# Fitting a minibinder to a LysM domain protein

The binder covers a surface of helices and loops on its target, a LysM domain protein from Lactobacillales. Aromatic side chains and a leucine lie there among polar groups, charged side chains and exposed backbone.

Target sequence: MTPAATTQASTTTTATAATTSSSKEWIAQKESGGSYTATNGQLIGRYQLSASYLNGDYSAANQEKVADQYVTSRYGSWDAAKSFWLSNGWY

Starting binder sequence: MSEEERKLANRMYQFFRRRGSPEAVELREMMFEVMSHPPDSKEGKRAYKKFKRLMKRLKKKYEKLLAQ

Backbone model:
Amino acid sequence: MTPAATTQASTTTTATAATTSSSKEWIAQKESGGSYTATNGQLIGRYQLSASYLNGDYSAANQEKVADQYVTSRYGSWDAAKSFWLSNGWY
Amino acid sequence: MSEEERKLANRMYQFFRRRGSPEAVELREMMFEVMSHPPDSKEGKRAYKKFKRLMKRLKKKYEKLLAQ
């Protein structure tokens, strides 16, 4: 049943991979294709967060942290955020 | 909000987002505020009134830019 998982290389995300849910990654792919440098005006990075939430720190580590805080405060979990996204096309 | 309103708001959001316009963030935050409250609550009714004003202003800008 379980496929051989694991040709993935964990090169740049070693510390954050332990905390990333599949719904979080799904949203990252939908919002930016996974890019920490994607921008749409004031929507910044992997999770397309408002620049005001990032407080001028656009590092990948801060994007990960602030995305978790955003989702927790608004939806309670990344699974709930994904469900909201599927219904609305944004989160 | 009605399904037609929601669909229009979502289209306008993506339009403004792709242009990098600050209206994208403004609209997303207001839609979330509306959806955060029961629609018949005091907070929900207040949020919906604000949303209607925003939609009226942004629809004018949206239609003007589409006409270019």
């Amino acid at each position: 049943m379980t496929p051989a998982a694991t040709t993935q290389a964990s090169t740049t995300t070693t510390a954050t991979a332990a905390t990333t849910s599949s719904s979080k990654e799904w949203i990252a792919q939908k919002e930016s294709g996974g890019s920490y440098t994607a921008t749409n005006g004031q929507l910044i990075g992997r999770y397309q967060l408002s620049a005001s939430y990032l407080n001028g720190d656009y590092s990948a580590a801060n994007q990960e942290k602030v995305a978790d805080q955003y989702v927790t405060s608004r939806y309670g979990s990344w699974d709930a955020a994904k469900s909201f996204w599927l219904s609305n096309g944004w989160y | 909000m009605s399904e037609e309103e929601r669909k229009l708001a979502n289209r306008m959001y993506q339009f403004f987002r792709r242009r990098g316009s600050p209206e994208a963030v403004e609209l997303r935050e207001m839609m979330f505020e509306v959806m955060s409250h029961p629609p018949d609550s005091k907070e929900g009714k207040r949020a919906y009134k604000k949303f209607k004003r925003l939609m009226k202003r942004l629809k004018k800008k949206y239609e003007k830019l589409l006409a270019q």

The binder has 68 residues and three helices, the first two facing the target. All structures and changes in binding are computed predictions, unconfirmed by measurement. Each trial mutates the template, meaning the best design so far.

## M35L

How does M35L affect binding? Binding is predicted to improve. In helix 2, the binder's Met35 rests against target Phe84, Asn88 and Trp90. Leucine keeps both aromatic contacts and gives up Asn88. Its branched, less flexible side chain may settle against the rings at a smaller cost in lost motion. M35L enters the template.

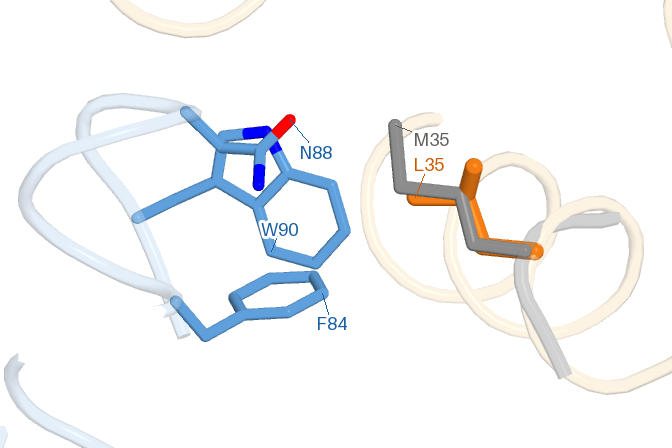
M35L beside target Phe84, Asn88 and Trp90, with the old side chain gray, the new one orange and target residues blue. Throughout, dashed lines are the polar contacts of just the one model drawn; a bond that most other predictions lack is treated as absent in the text.

## R6V+F32L

Is R6V+F32L a gain-of-binding variant? No, it is predicted to lose heavily. In helix 1, Arg6 hydrogen-bonds to the backbone of target Ser87, while Phe32 in helix 2 lies against target Arg74, Tyr75 and Trp90. The variant cannot be placed reliably on the target. Valine has no side-chain hydrogen bond to offer and leucine lacks a flat ring, so either mutation could be responsible. The template stays.

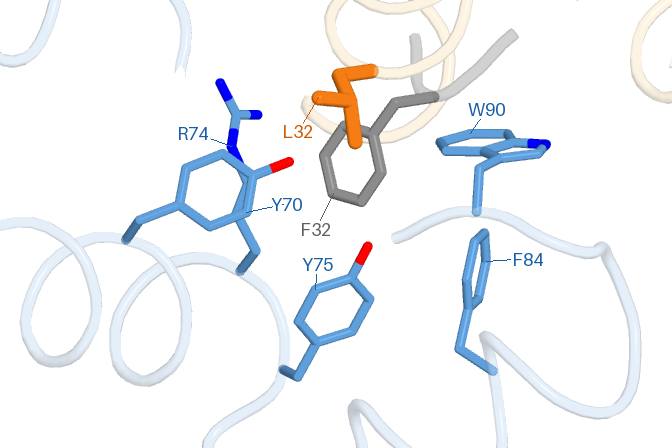
F32L with target Tyr70, Arg74, Tyr75, Phe84 and Trp90.

## L35G

Is binding weaker or stronger with L35G? Much weaker, by prediction. The binder's Leu35 covers target Phe84 and Trp90, and with glycine no dependable complex emerges. Removing the side chain probably leaves a gap beside those rings and may also loosen helix 2. Leucine stays.

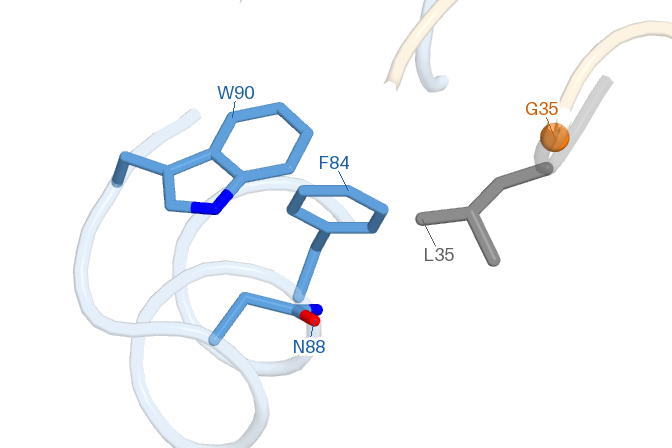
L35G overlaid on the template's pose, with target Phe84, Asn88 and Trp90.

## R17Q+F32I

Is binding up, down or flat after R17Q+F32I? Predicted binding is sharply down. From helix 1, Arg17 forms a salt bridge with target Glu31, hydrogen-bonds to its backbone, and touches target Asn40, Leu43 and Gln48. Glutamine removes the charge, while isoleucine removes the binder's Phe32 ring. Either loss might explain the variant's uncertain placement, and neither mutation is kept.

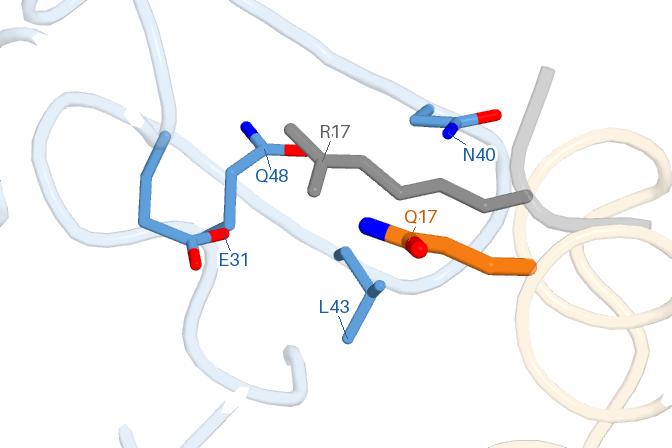
R17Q with target Glu31, Asn40, Leu43 and Gln48.

## H37T+K50Q

Does H37T+K50Q improve binding, or is it a liability? It improves predicted binding. The binder's His37 sits in a loop and its Lys50 in helix 3. Neither position touches the target consistently, before or after, so contacts do not explain the gain. Both mutations join M35L in the template.

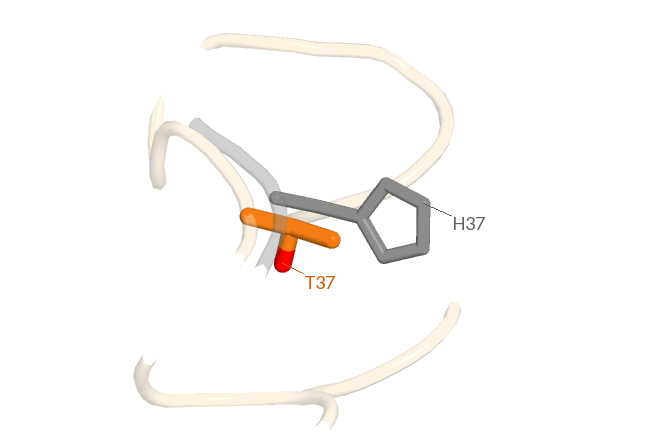
H37T, with no target residue near enough to draw.

## R6A+M31A

What does R6A+M31A do to binding? Predicted binding suffers badly. Alanine is too short to replace Arg6 at the backbone of target Ser87, and offers target Trp90 much less surface than Met31 of helix 2 does. The variant finds no convincing position, perhaps through either loss or both. The template is unchanged.

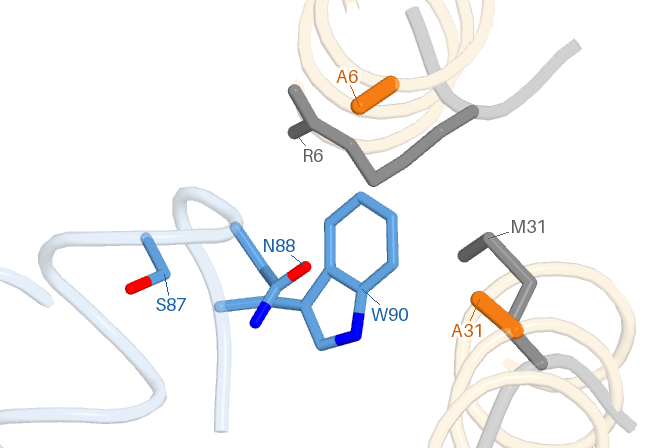
R6A+M31A with target Ser87, Asn88 and Trp90.

## M30L

Does M30L count as a gain of binding? No, it is predicted to be about neutral. Although it lies in helix 2, binder position 30 makes no lasting target contact with either side chain. Elsewhere, the binder's Arg6 gains a hydrogen bond to target Asn88, without evident benefit. The template keeps methionine.

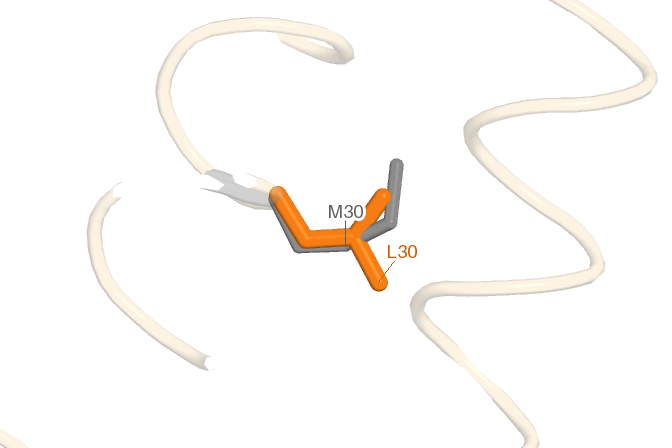
M30L, with no target residue close enough to show.

## R6L+R28I

Weaker or stronger with R6L+R28I? The binder is expected to be far weaker. Arg28 in helix 2 both hydrogen-bonds to the backbone of target Gln48 and leans on target Trp90. Isoleucine cannot supply that bond, nor can leucine supply the one from Arg6 to target Ser87. Losing these polar links may be why the modelled complex is unreliable. Both arginines stay.

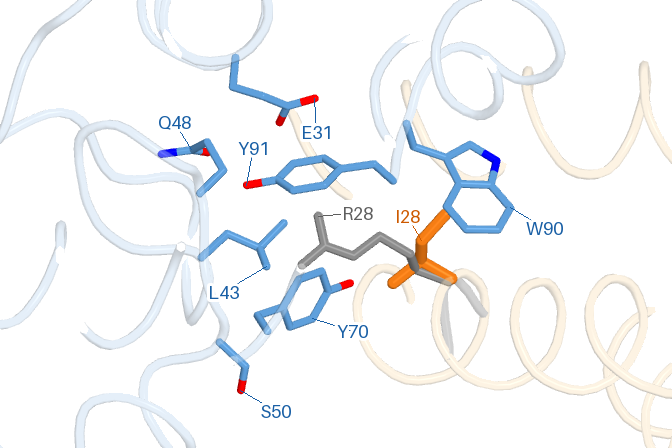
R28I overlaid on the template's pose, with target residues including Gln48 and Trp90.

## R28Y+F32E

Does R28Y+F32E send binding up or down, or leave it flat? Far down, in the prediction. Tyrosine replaces the binder's flexible Arg28 with a rigid ring. Glutamate puts a charge where the template's Phe32 meets target Arg74, Tyr75, Trp90 and now also Phe84. No clear binding geometry results. Burying a charge among rings could be costly, though the tyrosine may contribute too. Neither is kept.

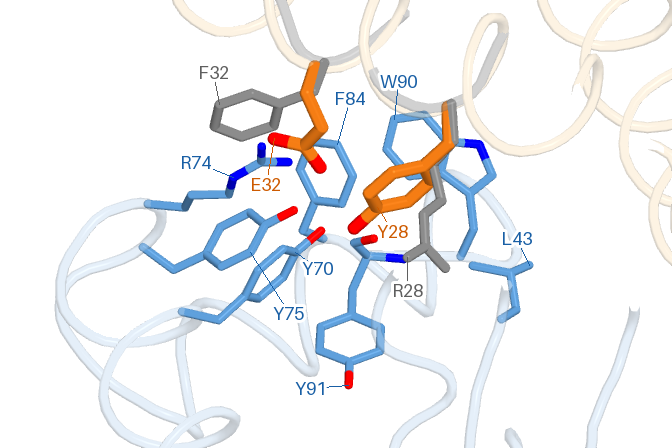
R28Y+F32E overlaid on the template's pose, with target residues including Arg74, Tyr75, Phe84 and Trp90.

## F15V

Is F15V an improvement or a liability? Neither, as computed binding is about the same. Position 15 in helix 1 has no persistent target contact as phenylalanine or valine, which may explain its tolerance. The binder's Arg6 gains a hydrogen bond to target Asn88, while its Arg17 loses touch with target Gln48. The template keeps phenylalanine.

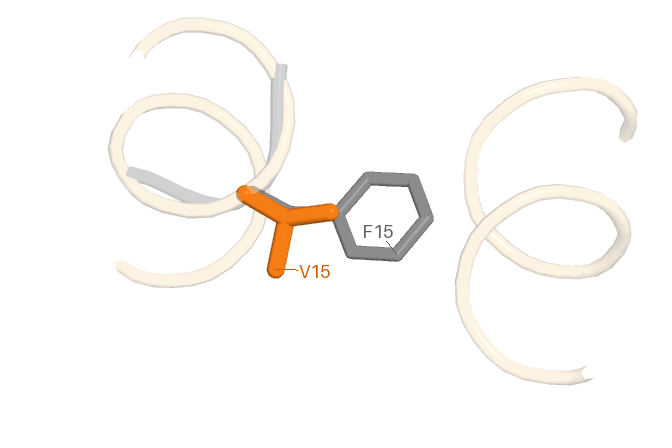
F15V, with no target residue within drawing range.

## Y13M+F32D

How does binding respond to Y13M+F32D? It is predicted to suffer greatly. Tyr13 in helix 1 lies against target Leu43 and Trp90, and the binder's Phe32 meets the same tryptophan. The variant loses both rings, adds a charge and has no trustworthy placement. Poorer nonpolar cover is a plausible cause, but the two effects cannot be separated. The template stands.

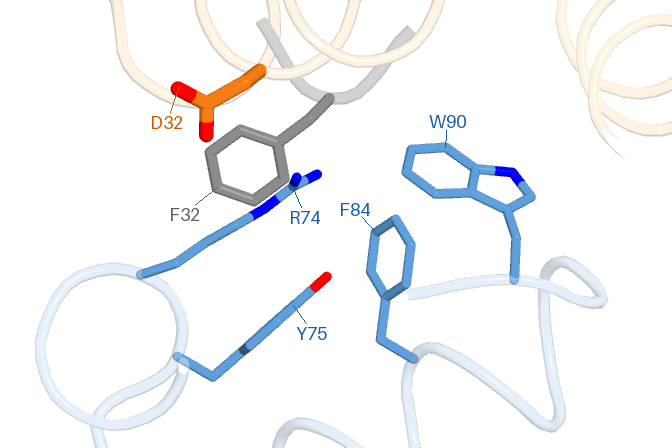
F32D with target Arg74, Tyr75, Phe84 and Trp90.

## F32Q+L35F

Should F32Q+L35F be considered a gain-of-binding variant? No, a large loss is predicted. The binder's Phe32 and Leu35 share target Phe84 and Trp90. Glutamine may be too polar for this patch, and phenylalanine may crowd the space that leucine fills, although the variant's position is too uncertain to show either. Both mutations are dropped.

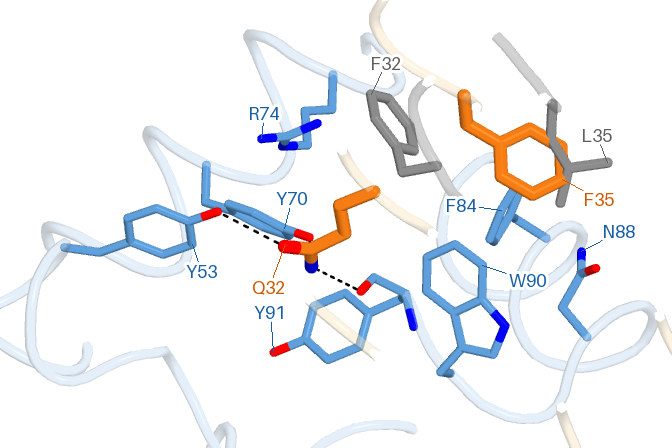
F32Q+L35F with target residues including Arg74, Phe84, Asn88 and Trp90.

## Y13W+V25Y

Does Y13W+V25Y make binding weaker or stronger? Far weaker, as modelled. The binder's Tyr13 and Val25 approach target Leu43 from helices 1 and 2, respectively. Both replacements are bulkier, so crowding may be why no credible arrangement on the target appears. The template keeps the smaller pair.

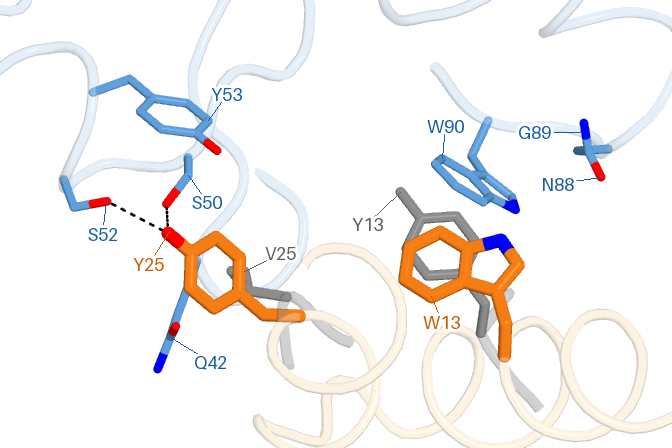
Y13W+V25Y with target residues including Gln42, Ser50, Tyr53 and Trp90.

## R17S+M31W

Up, down or flat after R17S+M31W? Computed binding is steeply down. Serine lacks the reach and charge that Arg17 brings to target Glu31. Tryptophan puts a large double ring where the binder's Met31 fits against target Trp90. Lost contacts or crowding could each leave the complex as poorly defined as it is. Neither mutation carries forward.

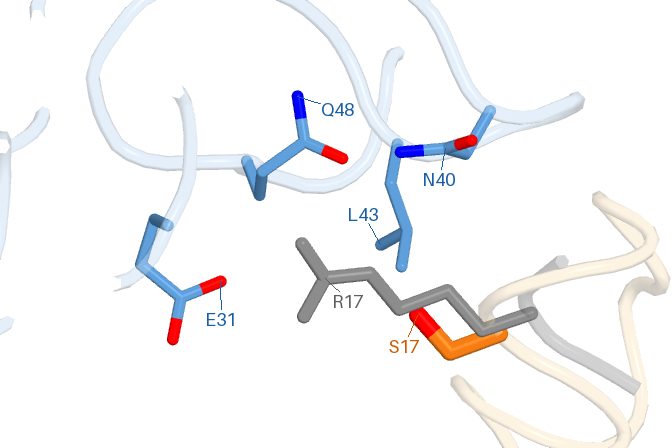
R17S with target Glu31, Asn40, Leu43 and Gln48.

## R17E+F32I

Does R17E+F32I help binding, or is it a liability? It is a severe predicted liability. Reversing the charge of the binder's Arg17 could turn attraction to target Glu31 into repulsion. Yet R17Q+F32I also lacks a reliable placement, as this variant does, so repulsion need not be the cause, and the shared F32I might suffice. The template remains.

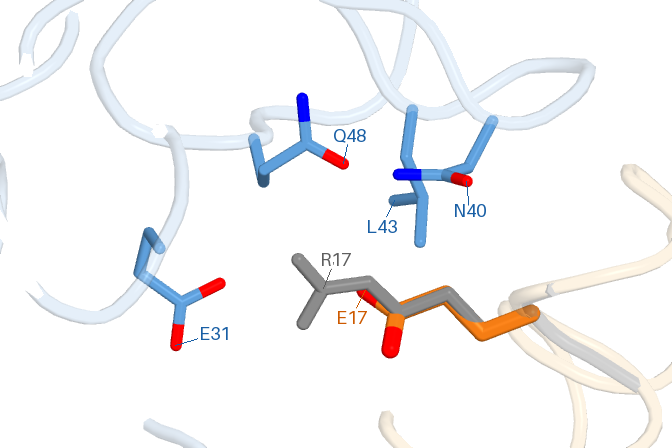
R17E overlaid on the template's pose, with target Glu31, Asn40, Leu43 and Gln48.

## L66A

What is the effect of L66A? Predicted binding suffers. Near the end of helix 3, neither Leu66 nor alanine holds a contact with the target, so the interface offers no explanation. Leucine may support the binder's own fold, and it stays.

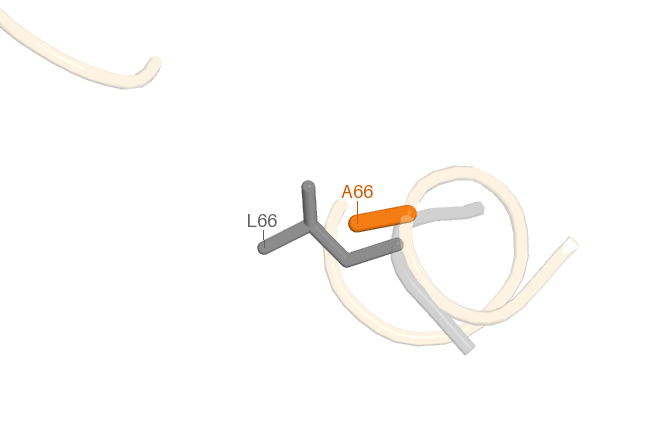
L66A, with no target residue near enough to appear.

## N10G+E29L

Is N10G+E29L a gain for binding? No, it brings a large predicted loss. Asn10 in helix 1 hydrogen-bonds to target Trp90 and the backbone of target Asn88, whereas glycine only grazes that stretch. Glu29 in helix 2 has a hydrogen bond to target Tyr53 and a salt bridge with target Arg74. Leucine instead rests against target Gln42, Leu43 and Ser50.

The binder also shifts. Its Tyr13 leaves target Leu43 and Trp90, and its Arg17 leaves target Asn40, while its Met1 reaches target Trp90 and its Arg6 meets target Phe84 and Asn88. One or both of the replaced polar residues may therefore help set the binder's orientation. The template keeps both.

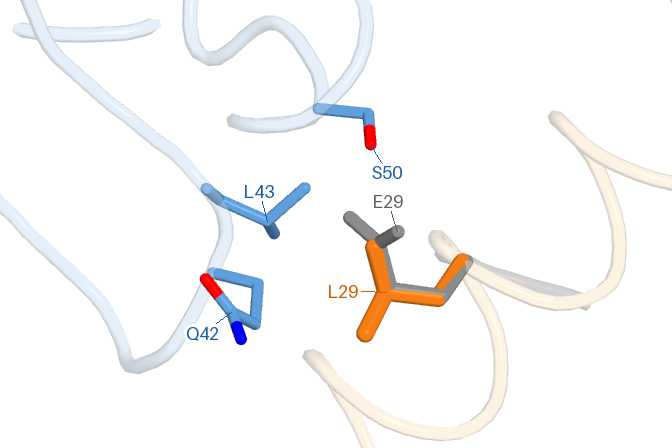
E29L with target Gln42, Leu43 and Ser50, the old binder overlaid on the new pose.

## E3D+A9G

Is binding weaker or stronger with E3D+A9G? Stronger, by prediction. Neither position in helix 1 makes a sustained target contact, before or after. Nearby, the binder's Arg6 and Asn10 each gain a hydrogen bond to target Asn88, while its Arg17 loses contact with target Gln48. A small adjustment of the helix may underlie the gain, but neither mutation can be credited alone. Both enter the template.

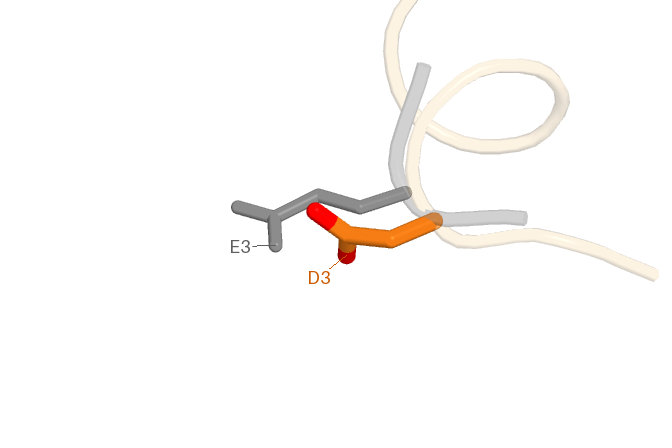
E3D, with no target residue close enough to draw.

## E3D+A9G+M35L+H37T+K50Q

The best design overall carries these five mutations. It is predicted to bind far better than the start, and its interface is modelled with confidence.

Final binder sequence: MSDEERKLGNRMYQFFRRRGSPEAVELREMMFEVLSTPPDSKEGKRAYKQFKRLMKRLKKKYEKLLAQ

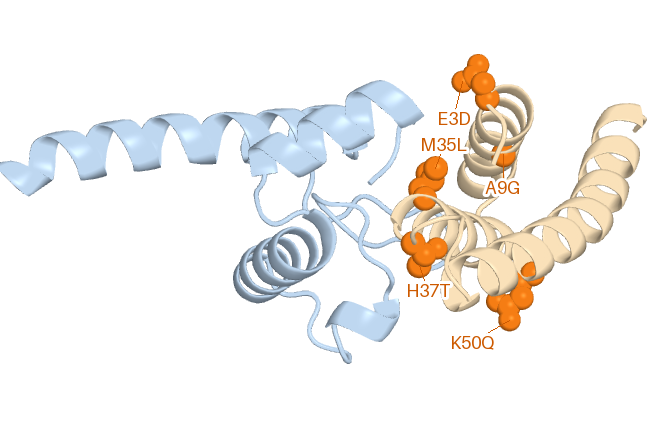
The final complex, with the target pale blue, the binder pale orange and side chains that differ from the start as orange spheres.

## What this target wants from a binder

The predictions favor close nonpolar cover around target Trp90, supplied by the binder's Tyr13, Arg28, Met31, Phe32 and Leu35. Position 35 gives the clearest lesson: leucine fares better than methionine, and glycine far worse than leucine. An aromatic ring appears preferable at binder position 32, although every replacement there comes with a second mutation. Target Leu43 is covered by the binder's Tyr13, Arg17 and compact Val25.

Around this patch, the predictions favor polar partners: Arg6 for target Ser87 and Asn88, Asn10 for target Asn88 and Trp90, Arg28 for the backbone of target Gln48, and Glu29 for target Tyr53 and Arg74. The binder's Gln14, never varied, bonds to the backbone of target Gly89. Its Arg17 touches only target Asn40 and Leu43 in the final model, so length may matter there as well as charge.

The paired mutations suggest avoiding shortened arginines, polar or acidic replacements for Phe32, and added bulk at binder positions 13, 25, 31 and 35. Positions outside the interface deserve attention too, since mutations there can raise or lower predicted binding without touching the target.